User: How can an antibody grip a largely helical surface where greasy side chains lie among acidic ones? The target is a carrier domain-containing protein from Alteromonadaceae.

Target: MEYNQQLKNVLSEILNIDTSNFMHSTKLLGELSELDSMSIVLLLIEIEKRFSLEIDIADLEAKHFETFGNLASFIKNPLTV

Starting Fv: VH: QVQLQESGPGLVAPSQSLSITCTVSGFSLTEGVVNWVRQPPGKGLEWLGMITGSGSTLYNSALKSRLSISKDNSKSQVFLKMNSLHTDDTARYYCARQDGNAIDYWGQGTTVTVSS VL: DIVLTQSPASLSASVGETVTITCRASGNVLDFLAWYQQKQGKSPQLLVYYANKLADGVPSRFSGSGSGTQYSLKINSLQPDDFGSYYCQHQVYRFTFGGGTKLEIK

Co-folded model of the target and the binder:
């Protein structure tokens, strides 16, 4: 499964929304009311699990959640310390 | 009404394992998130980990090799297991519910002393 | 992981004074920051979530503020019941607590 499609599936499952039409420019943080404190925690847990990542929160920035494209790019090229 | 209550062994020897049970009421473990937090005597709070409604777990990075969190939804119980105990693991252990915004309900905590 | 640094570590103040406790994060916590009060011998209790929202039942003399990496808890008109320890906590991924601030009566 492609990284972008897998991320759409995770977002759909965690937020209980339809993500089939998500594009690079699709806005997330600030636009989706479903994306709150707990849902971000749950989303990151699932991303770490499904993409076999170790996320260091010090590498996260608000911009990573601005759009679907930004989040997808972060998952492919996470900064690790 | 949301309530959480911890039950643990009290005294445990070093190198052994710690097991604590959190019994919850007033919410469903299939939907709620439960956190574990500890506090050594005279010291601050330390987050240990959580278990989600779906059963996914997340652990404190420094402790994850020694921690296991599980649950039994039908018994409304969450379990914390910690292996290879040190005297530094002496603390009051809390379970607490996460709502969408924060940890909003805490148990009374149970004291575990690790001593030879 | 993000380190939360609370200042001051301890504070003495008189009833009726206004105090401010700060919490500095080593990285952006996206305003997912909470404050807890812990009275001697008791479990922690939630005061503030999402940086500036008061939890149910918390007196309006408590207020949270800040964004990004800098956050504060302000307590106006201190009451005798406010003495104890205060902790900040971020809630982006693996949670961490600040080191705490002990508030004592002067």
């Amino acid at each position: 499964m492609e990284y972008n499609q897998q991320l759409k599936n995770v977002l759909s499952e965690i937020l209980n929304i339809d993500t089939s039409n998500f594009m690079h420019s699709t806005k997330l943080l600030g636009e989706l009311s479903e994306l709150d404190s707990m849902s971000i925690v749950l989303l990151l847990i699932e991303i770490e699990k499904r993409f076999s990542l170790e996320i260091d929160i010090a590498d996260l920035e608000a911009k990573h959640f601005e759009t679907f494209g930004n989040l997808a790019s972060f998952i492919k090229n996470p900064l690790t310390v | 009404q949301v309530q959480l209550q911890e039950s643990g062994p009290g005294l445990v020897a070093p190198s052994q394992s710690l097991s604590i049970t959190c019994t919850v009421s007033g919410f469903s473990l299939t939907e709620g998130v439960v956190n574990w937090v500890r506090q050594p005597p005279g010291k601050g709070l330390e987050w240990l980990g959580m278990i989600t409604g779906s059963g996914s777990t997340l652990y404190n990075s420094a402790l994850k090799s020694r921690l296991s969190i599980s649950k039994d939804n039908s018994k409304s119980q969450v379990f914390l297991k910690m292996n290879s105990l040190h005297t530094d693991d002496t603390a009051r252990y809390y379970c607490a519910r996460q709502d969408g915004n924060a940890i909003d309900y805490w148990g009374q905590g149970t004291t575990v002393t690790v001593s030879s | 992981d993000i380190v939360l640094t609370q200042s001051p570590a301890s504070l003495s103040a008189s009833v009726g004074e206004t105090v401010t406790i700060t919490c500095r994060a080593s990285g952006n916590v996206l305003d997912f920051l909470a404050w807890y009060q812990q009275k001697q011998g008791k479990s922690p209790q939630l005061l503030v979530y999402y940086a500036n929202k008061l939890a149910d039942g918390v007196p309006s003399r408590f207020s949270g503020s800040g964004s990004g990496t800098q956050y504060s808890l302000k307590i106006n008109s201190l009451q005798p019941d406010d003495f104890g320890s205060y902790y900040c906590q971020h809630q982006v991924y693996r949670f961490t607590f600040g080191g705490g601030t002990k508030l004592e009566i002067k």

Expert: It must bury hydrocarbon without stranding polar groups. Every structure and outcome here is computed, with no experiment behind it. Numbering is sequential along each chain; binder residues carry VH or VL, and bare ones are the target's.

User: VL L30 touches A62 and F65, while VL F32 covers D36, S37 and I40. Predicted gain, loss or no change from VL L30S/VL F32L?

Expert: A predicted loss, with no reliable pose. Shrinking neighbouring side chains together may remove too much packing, so the starting design stays.

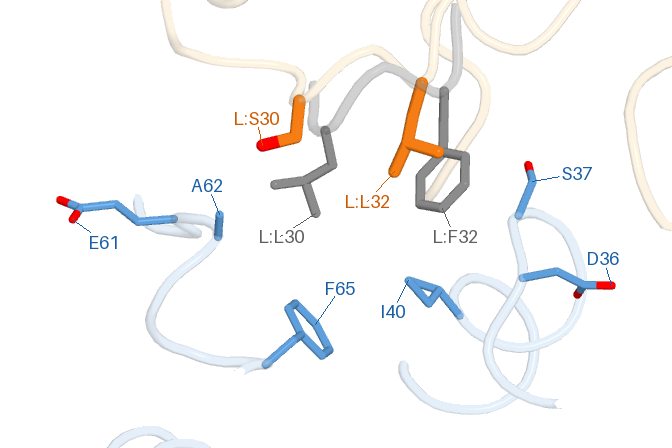
VL L30S/VL F32L on the earlier pose near D36, I40, A62 and F65, with old side chains gray, new ones orange and target residues blue. Each close-up shows one of several predicted models, with close polar atoms joined by dashes; only those that persist from model to model count as bonds in the text.

User: Label VL F32K/VL Y93L as a predicted gain, loss or neutral. Besides the same phenylalanine, it replaces a tyrosine that touches L44 and I45 and hydrogen-bonds to E48.

Expert: Loss, again without a dependable model. Leucine cannot make that bond, and lysine may put charge against I40.

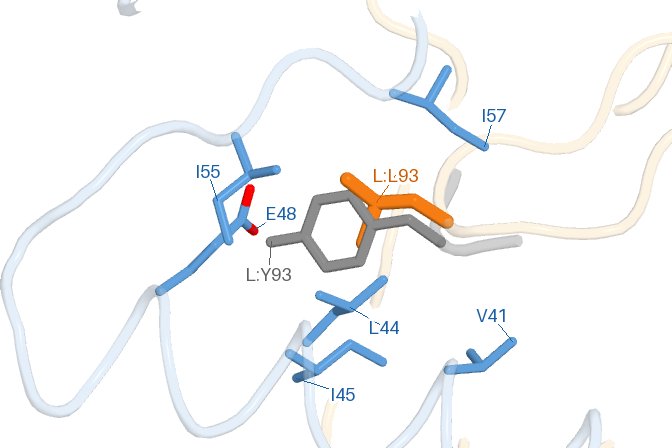
VL Y93L near L44, I45 and E48.

User: VL Q91 grazes S37 and V41, and VL F95 rests on V41. Does VL Q91N/VL F95S look like a gain or a loss?

Expert: Seemingly a loss, and the predicted pose is uncertain. Serine probably leaves V41 poorly covered, though the swaps aren't separated.

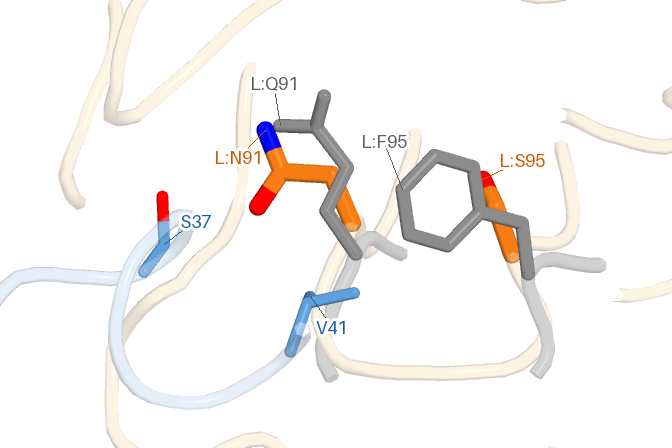
VL Q91N/VL F95S near S37 and V41.

User: Is VH V33F/VL L30M/VL Q91N predicted to bind more tightly than the start? VH V33 touches only M38, and the other sites are as described.

Expert: Yes, and it becomes the best design so far. VH F33 spans M38, V41 and L42, while VL M30 reaches L29, A62 and E66. VL N91 and the unchanged VH N101 hydrogen-bond to S37. Broader packing and polar anchoring plausibly both help, but no single swap can take the credit.

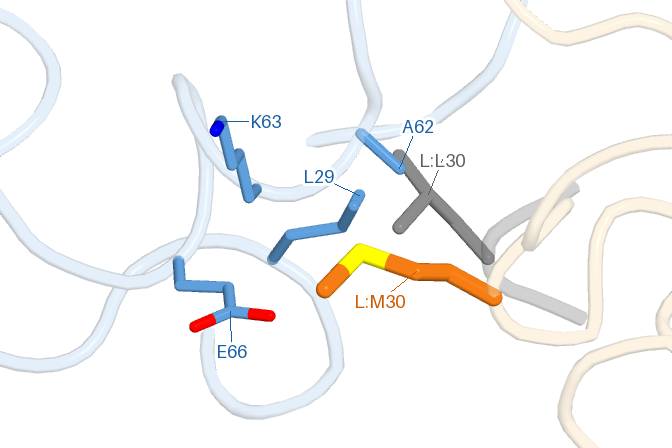
VL L30M near L29, A62 and E66, with the old binder laid onto the new pose.

User: VH G53 has no steady contact, and VL Y93 now lies against L44, I57 and L60. Gain, loss or no change from VH G53T/VL Y93G?

Expert: A large predicted gain, and both swaps carry forward. VH T53 makes no steady contact either, and VL G93 merely brushes I40, V41, L44 and L60. However, VH W47 and VH L58 now meet I57, and VH S61 hydrogen-bonds to D56. Removing the ring may let the target settle closer, although the threonine could contribute indirectly.

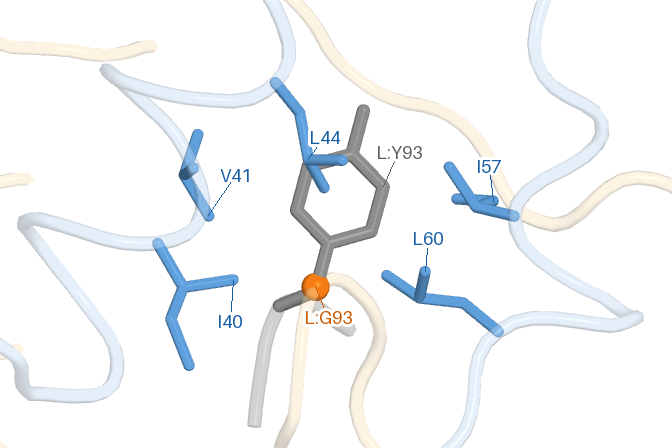
VL Y93G near L44, I57 and L60.

User: VL L33 has no regular target contact, while VL V92 sits among I40, L60, A62 and F65. How would you label VL L33I/VL V92L?

Expert: A predicted loss. VL I33 stays off the target, VL L92 loses F65, and VH contacts with V41, L42 and I57 drop away. The longer leucine may push the partners out of register.

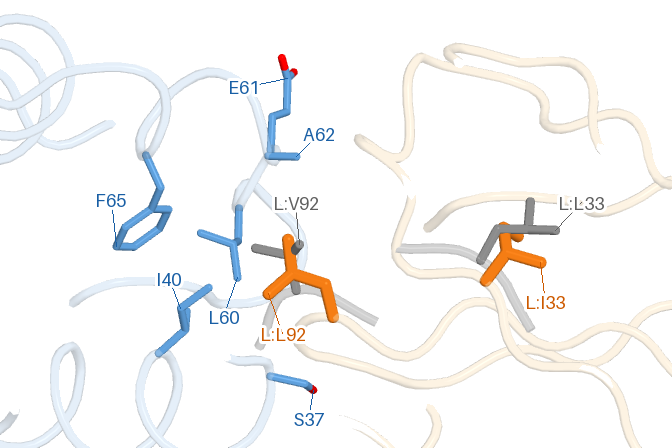
VL L33I/VL V92L near I40, L60, A62 and F65.

User: VH N101 hydrogen-bonds to S37, including its backbone. Would you expect a gain or a loss from VH N101D/VL V92L, which replaces the same valine?

Expert: Seemingly a loss. VH D101 keeps the modelled backbone bond but places negative charge beside D36, which probably repels it. VL L92 picks up L29 while giving up L60 and F65.

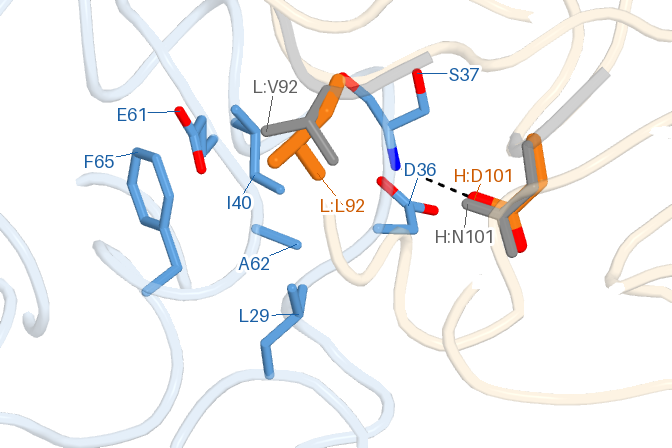
VH N101D/VL V92L near L29, D36, S37 and I40.

User: VH Q98 contacts M38, and VL R94 contacts I57. Does VH Q98H/VL R94Y bind more tightly than the best design so far?

Expert: No, predicted binding is weaker. VL Y94 adds L60 and VH H98 hydrogen-bonds to S37, but VH N101 and the VL N91 side chain lose their bonds to that serine. The histidine may displace better-placed partners.

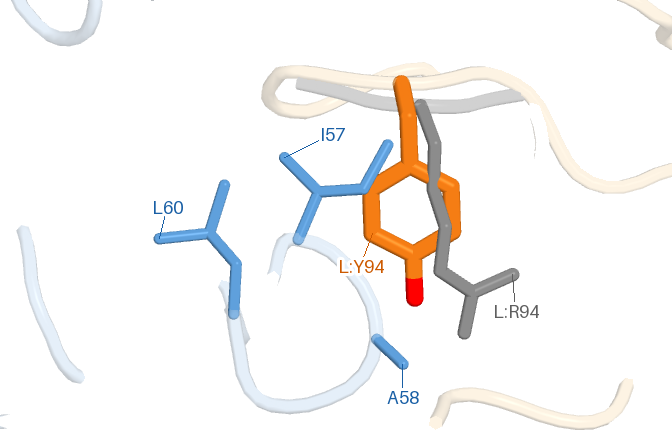
VL R94Y near I57, A58 and L60.

User: VH G100 skims D36, S37 and M38, and VL F32 now touches L29 and D36. Gain, loss or no change from VH G100H/VL F32Y?

Expert: A predicted loss. VH H100 hydrogen-bonds to D36 and the S37 backbone, and VL Y32 to the L35 backbone. These added contacts don't explain the result, though burying polar groups can cost more than their bonds repay.

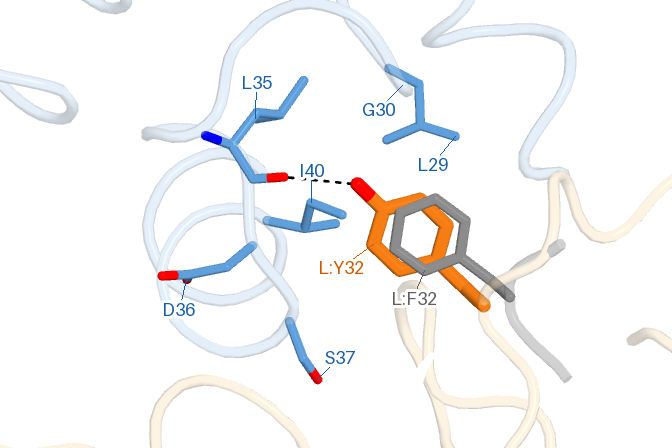
VL F32Y near L29, L35 and D36.

User: Label VH L58F/VH N101D/VL V92L. VH L58 covers V41 and I57, VH N101 bonds to S37, and VL V92 lies in its hydrophobic patch.

Expert: Loss, by prediction. VH F58 adds I45, but VH D101 again sits near D36, and VL L92 loses L60 and F65. VH W47 also leaves I57. Repulsion and poorer fit probably outweigh anything the ring offers.

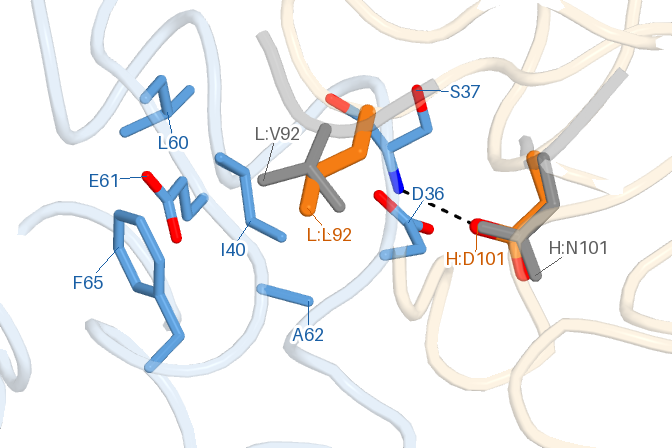
VH N101D/VL V92L near D36, S37, I40 and A62.

User: VH S56 touches I45, and VL G93 lightly meets I40, V41, L44 and L60. Is VH S56V/VL G93A likely a gain or a loss?

Expert: Apparently a loss. In the model, VH V56 keeps I45 and VL A93 presses on L60, but VH W47 loses I57 and VH S61 loses D56. Those contacts arrived with the glycine, suggesting that even a methyl group obstructs the close approach.

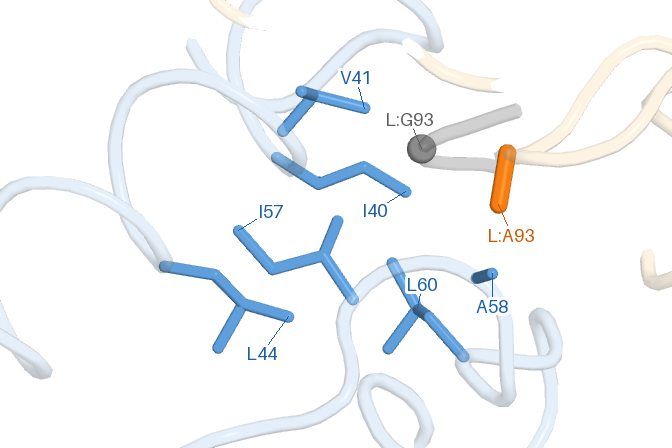
VL G93A near I40, V41, L44 and L60.

User: VH F33 spans M38, V41 and L42, and VL R94 touches I57. Does VH F33S/VL R94W tighten binding?

Expert: No, predicted binding is far weaker, and the pose shifts. VH S33 retains only M38, VL W94 stays on I57, and VH M50 and VH L58 slip off V41. The phenyl ring probably helps hold this helix in place.

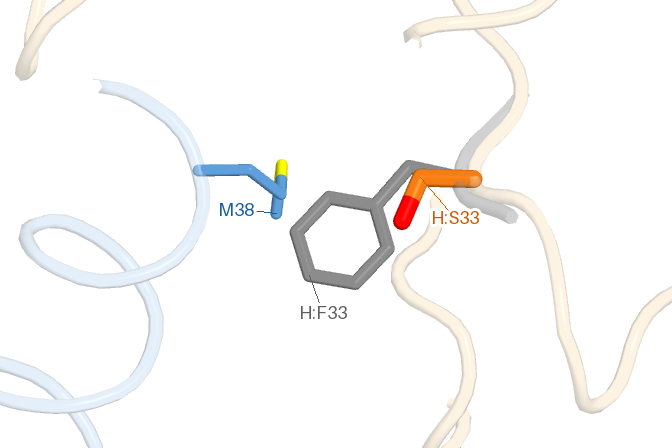
VH F33S near M38, with the old binder laid onto the new pose.

User: VH S56 meets I45, while VL M30 reaches L29, A62 and E66. Gain, loss or no change from VH S56Y/VL M30K?

Expert: A large predicted loss, with no trustworthy pose to inspect. Lysine may suit L29 and A62 poorly despite the nearby E66, or tyrosine may crowd I45.

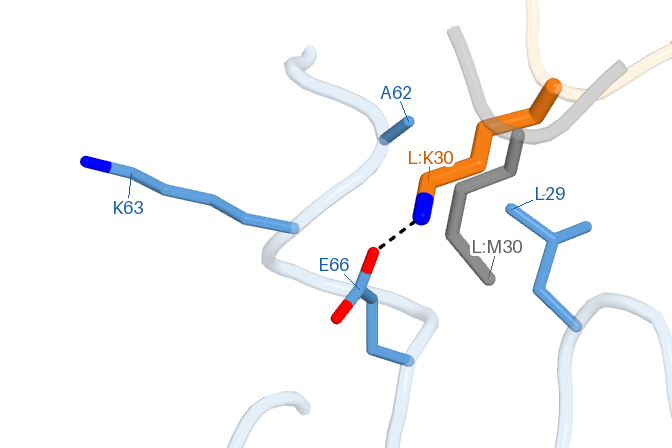
VL M30K near L29, A62, K63 and E66.

User: VH F33 and VH Q98 both contact M38, the ring also covering V41 and L42. What label fits VH F33R/VH Q98I?

Expert: A large predicted loss, and the placement is unreliable. Arginine would bring charge onto a greasy patch, a likely penalty, though the isoleucine may share the blame.

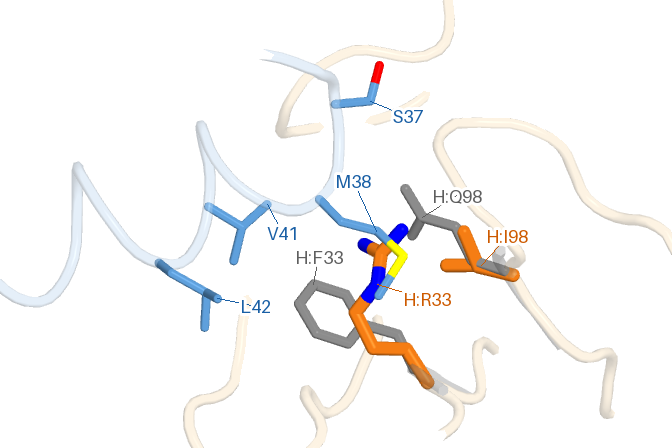
VH F33R/VH Q98I on the earlier pose near M38, V41 and L42.

User: VH N101 bonds to S37, and VL Y50 just grazes G30. In your view, is VH N101H/VL Y50H a gain or a loss?

Expert: A loss, going by the prediction. VH H101 hardly reaches S37, VL H50 has no steady contact, and VL N91 loses its S37 bonds. Other VH residues bond to the serine instead, but seem not to replace the asparagine pair.

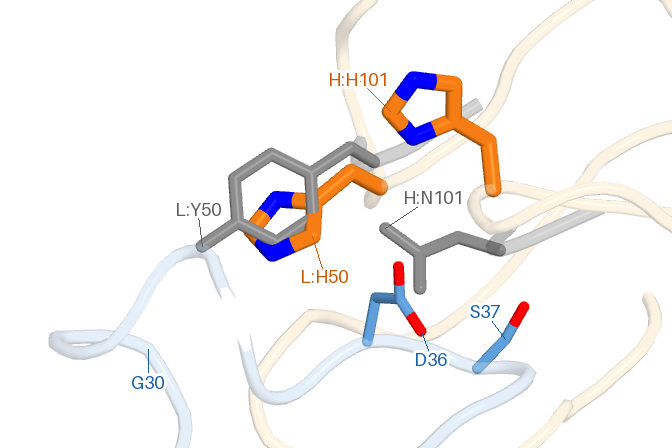
VH N101H/VL Y50H near G30, D36 and S37.

User: VL F32 lies on L29 and D36, and VL R94 on I57. Does VL F32L/VL R94Y bind more tightly than the best design so far?

Expert: Yes, it is predicted to, and both swaps are kept. VL L32 touches only L29, VL Y94 covers I57 and A58, and VL V92 trades F65 for E61. Leucine may ease crowding near D36 while tyrosine broadens the packing. Each swap lost earlier with a different partner, so context seems to matter.

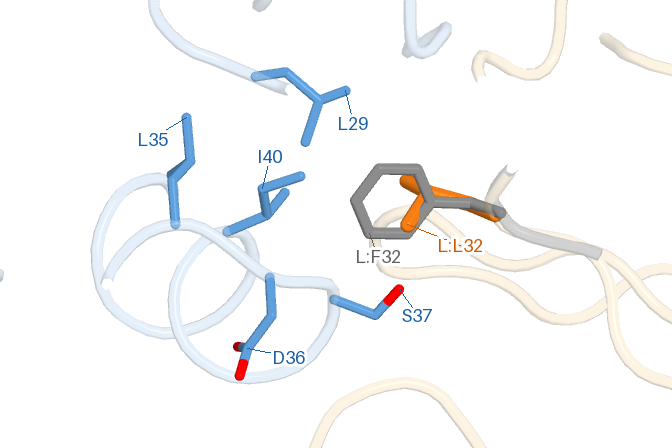
VL F32L near L29, D36 and S37.

User: VL L32 touches L29, and VL V92 meets I40, L60, E61 and A62. Gain, loss or no change from VL L32F/VL V92L?

Expert: A predicted loss. VL F32 reaches D36 and S37, VL L92 gains L29 but loses L60 and E61, and VH N101 loses a bond to S37. Every variant carrying VL L92 fares worse, which suggests excess bulk, although that swap never appears alone.

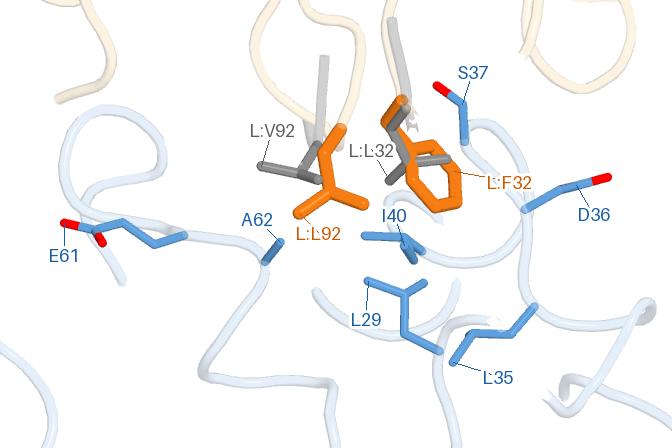
VL L32F/VL V92L near L29, D36, S37 and I40.

User: Which design comes out best overall?

Expert: The one carrying VH V33F/VH G53T/VL L30M/VL F32L/VL Q91N/VL Y93G/VL R94Y. It is predicted to bind far better than the start, with a confidently modelled interface.

Final Fv: VH: QVQLQESGPGLVAPSQSLSITCTVSGFSLTEGFVNWVRQPPGKGLEWLGMITTSGSTLYNSALKSRLSISKDNSKSQVFLKMNSLHTDDTARYYCARQDGNAIDYWGQGTTVTVSS VL: DIVLTQSPASLSASVGETVTITCRASGNVMDLLAWYQQKQGKSPQLLVYYANKLADGVPSRFSGSGSGTQYSLKINSLQPDDFGSYYCQHNVGYFTFGGGTKLEIK

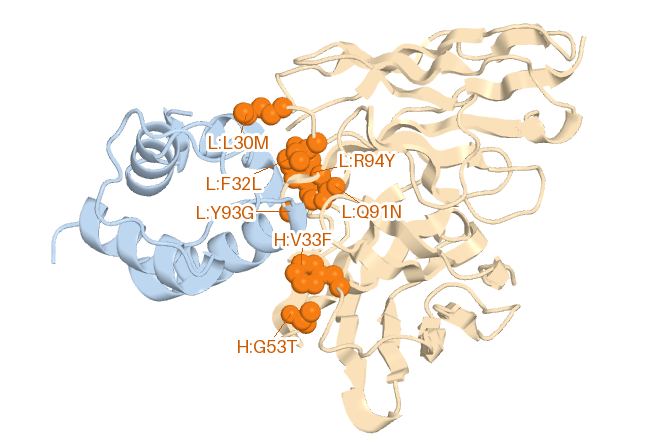
The final complex, with the target pale blue, the binder pale orange and changed side chains as orange spheres.

User: What does this target want from a binder?

Expert: The predictions favor an aromatic ring at VH 33 over M38, V41 and L42, with hydrophobic support from VH W47, VH M50 and VH L58 around V41 and I57. They favor neutral asparagines at VH 101 and VL 91 to hydrogen-bond with S37. Methionine at VL 30 and leucine at VL 32 suit L29, while tyrosine at VL 94 suits I57 and A58. Between these, compact residues fare best: valine at VL 92 and glycine at VL 93.

They disfavor negative charge beside D36, charged or small polar residues over the hydrophobic patches, added bulk at VL 92 or VL 93, and new hydrogen bonds that displace the asparagines from S37. Because the swaps come in groups, each preference remains an inference.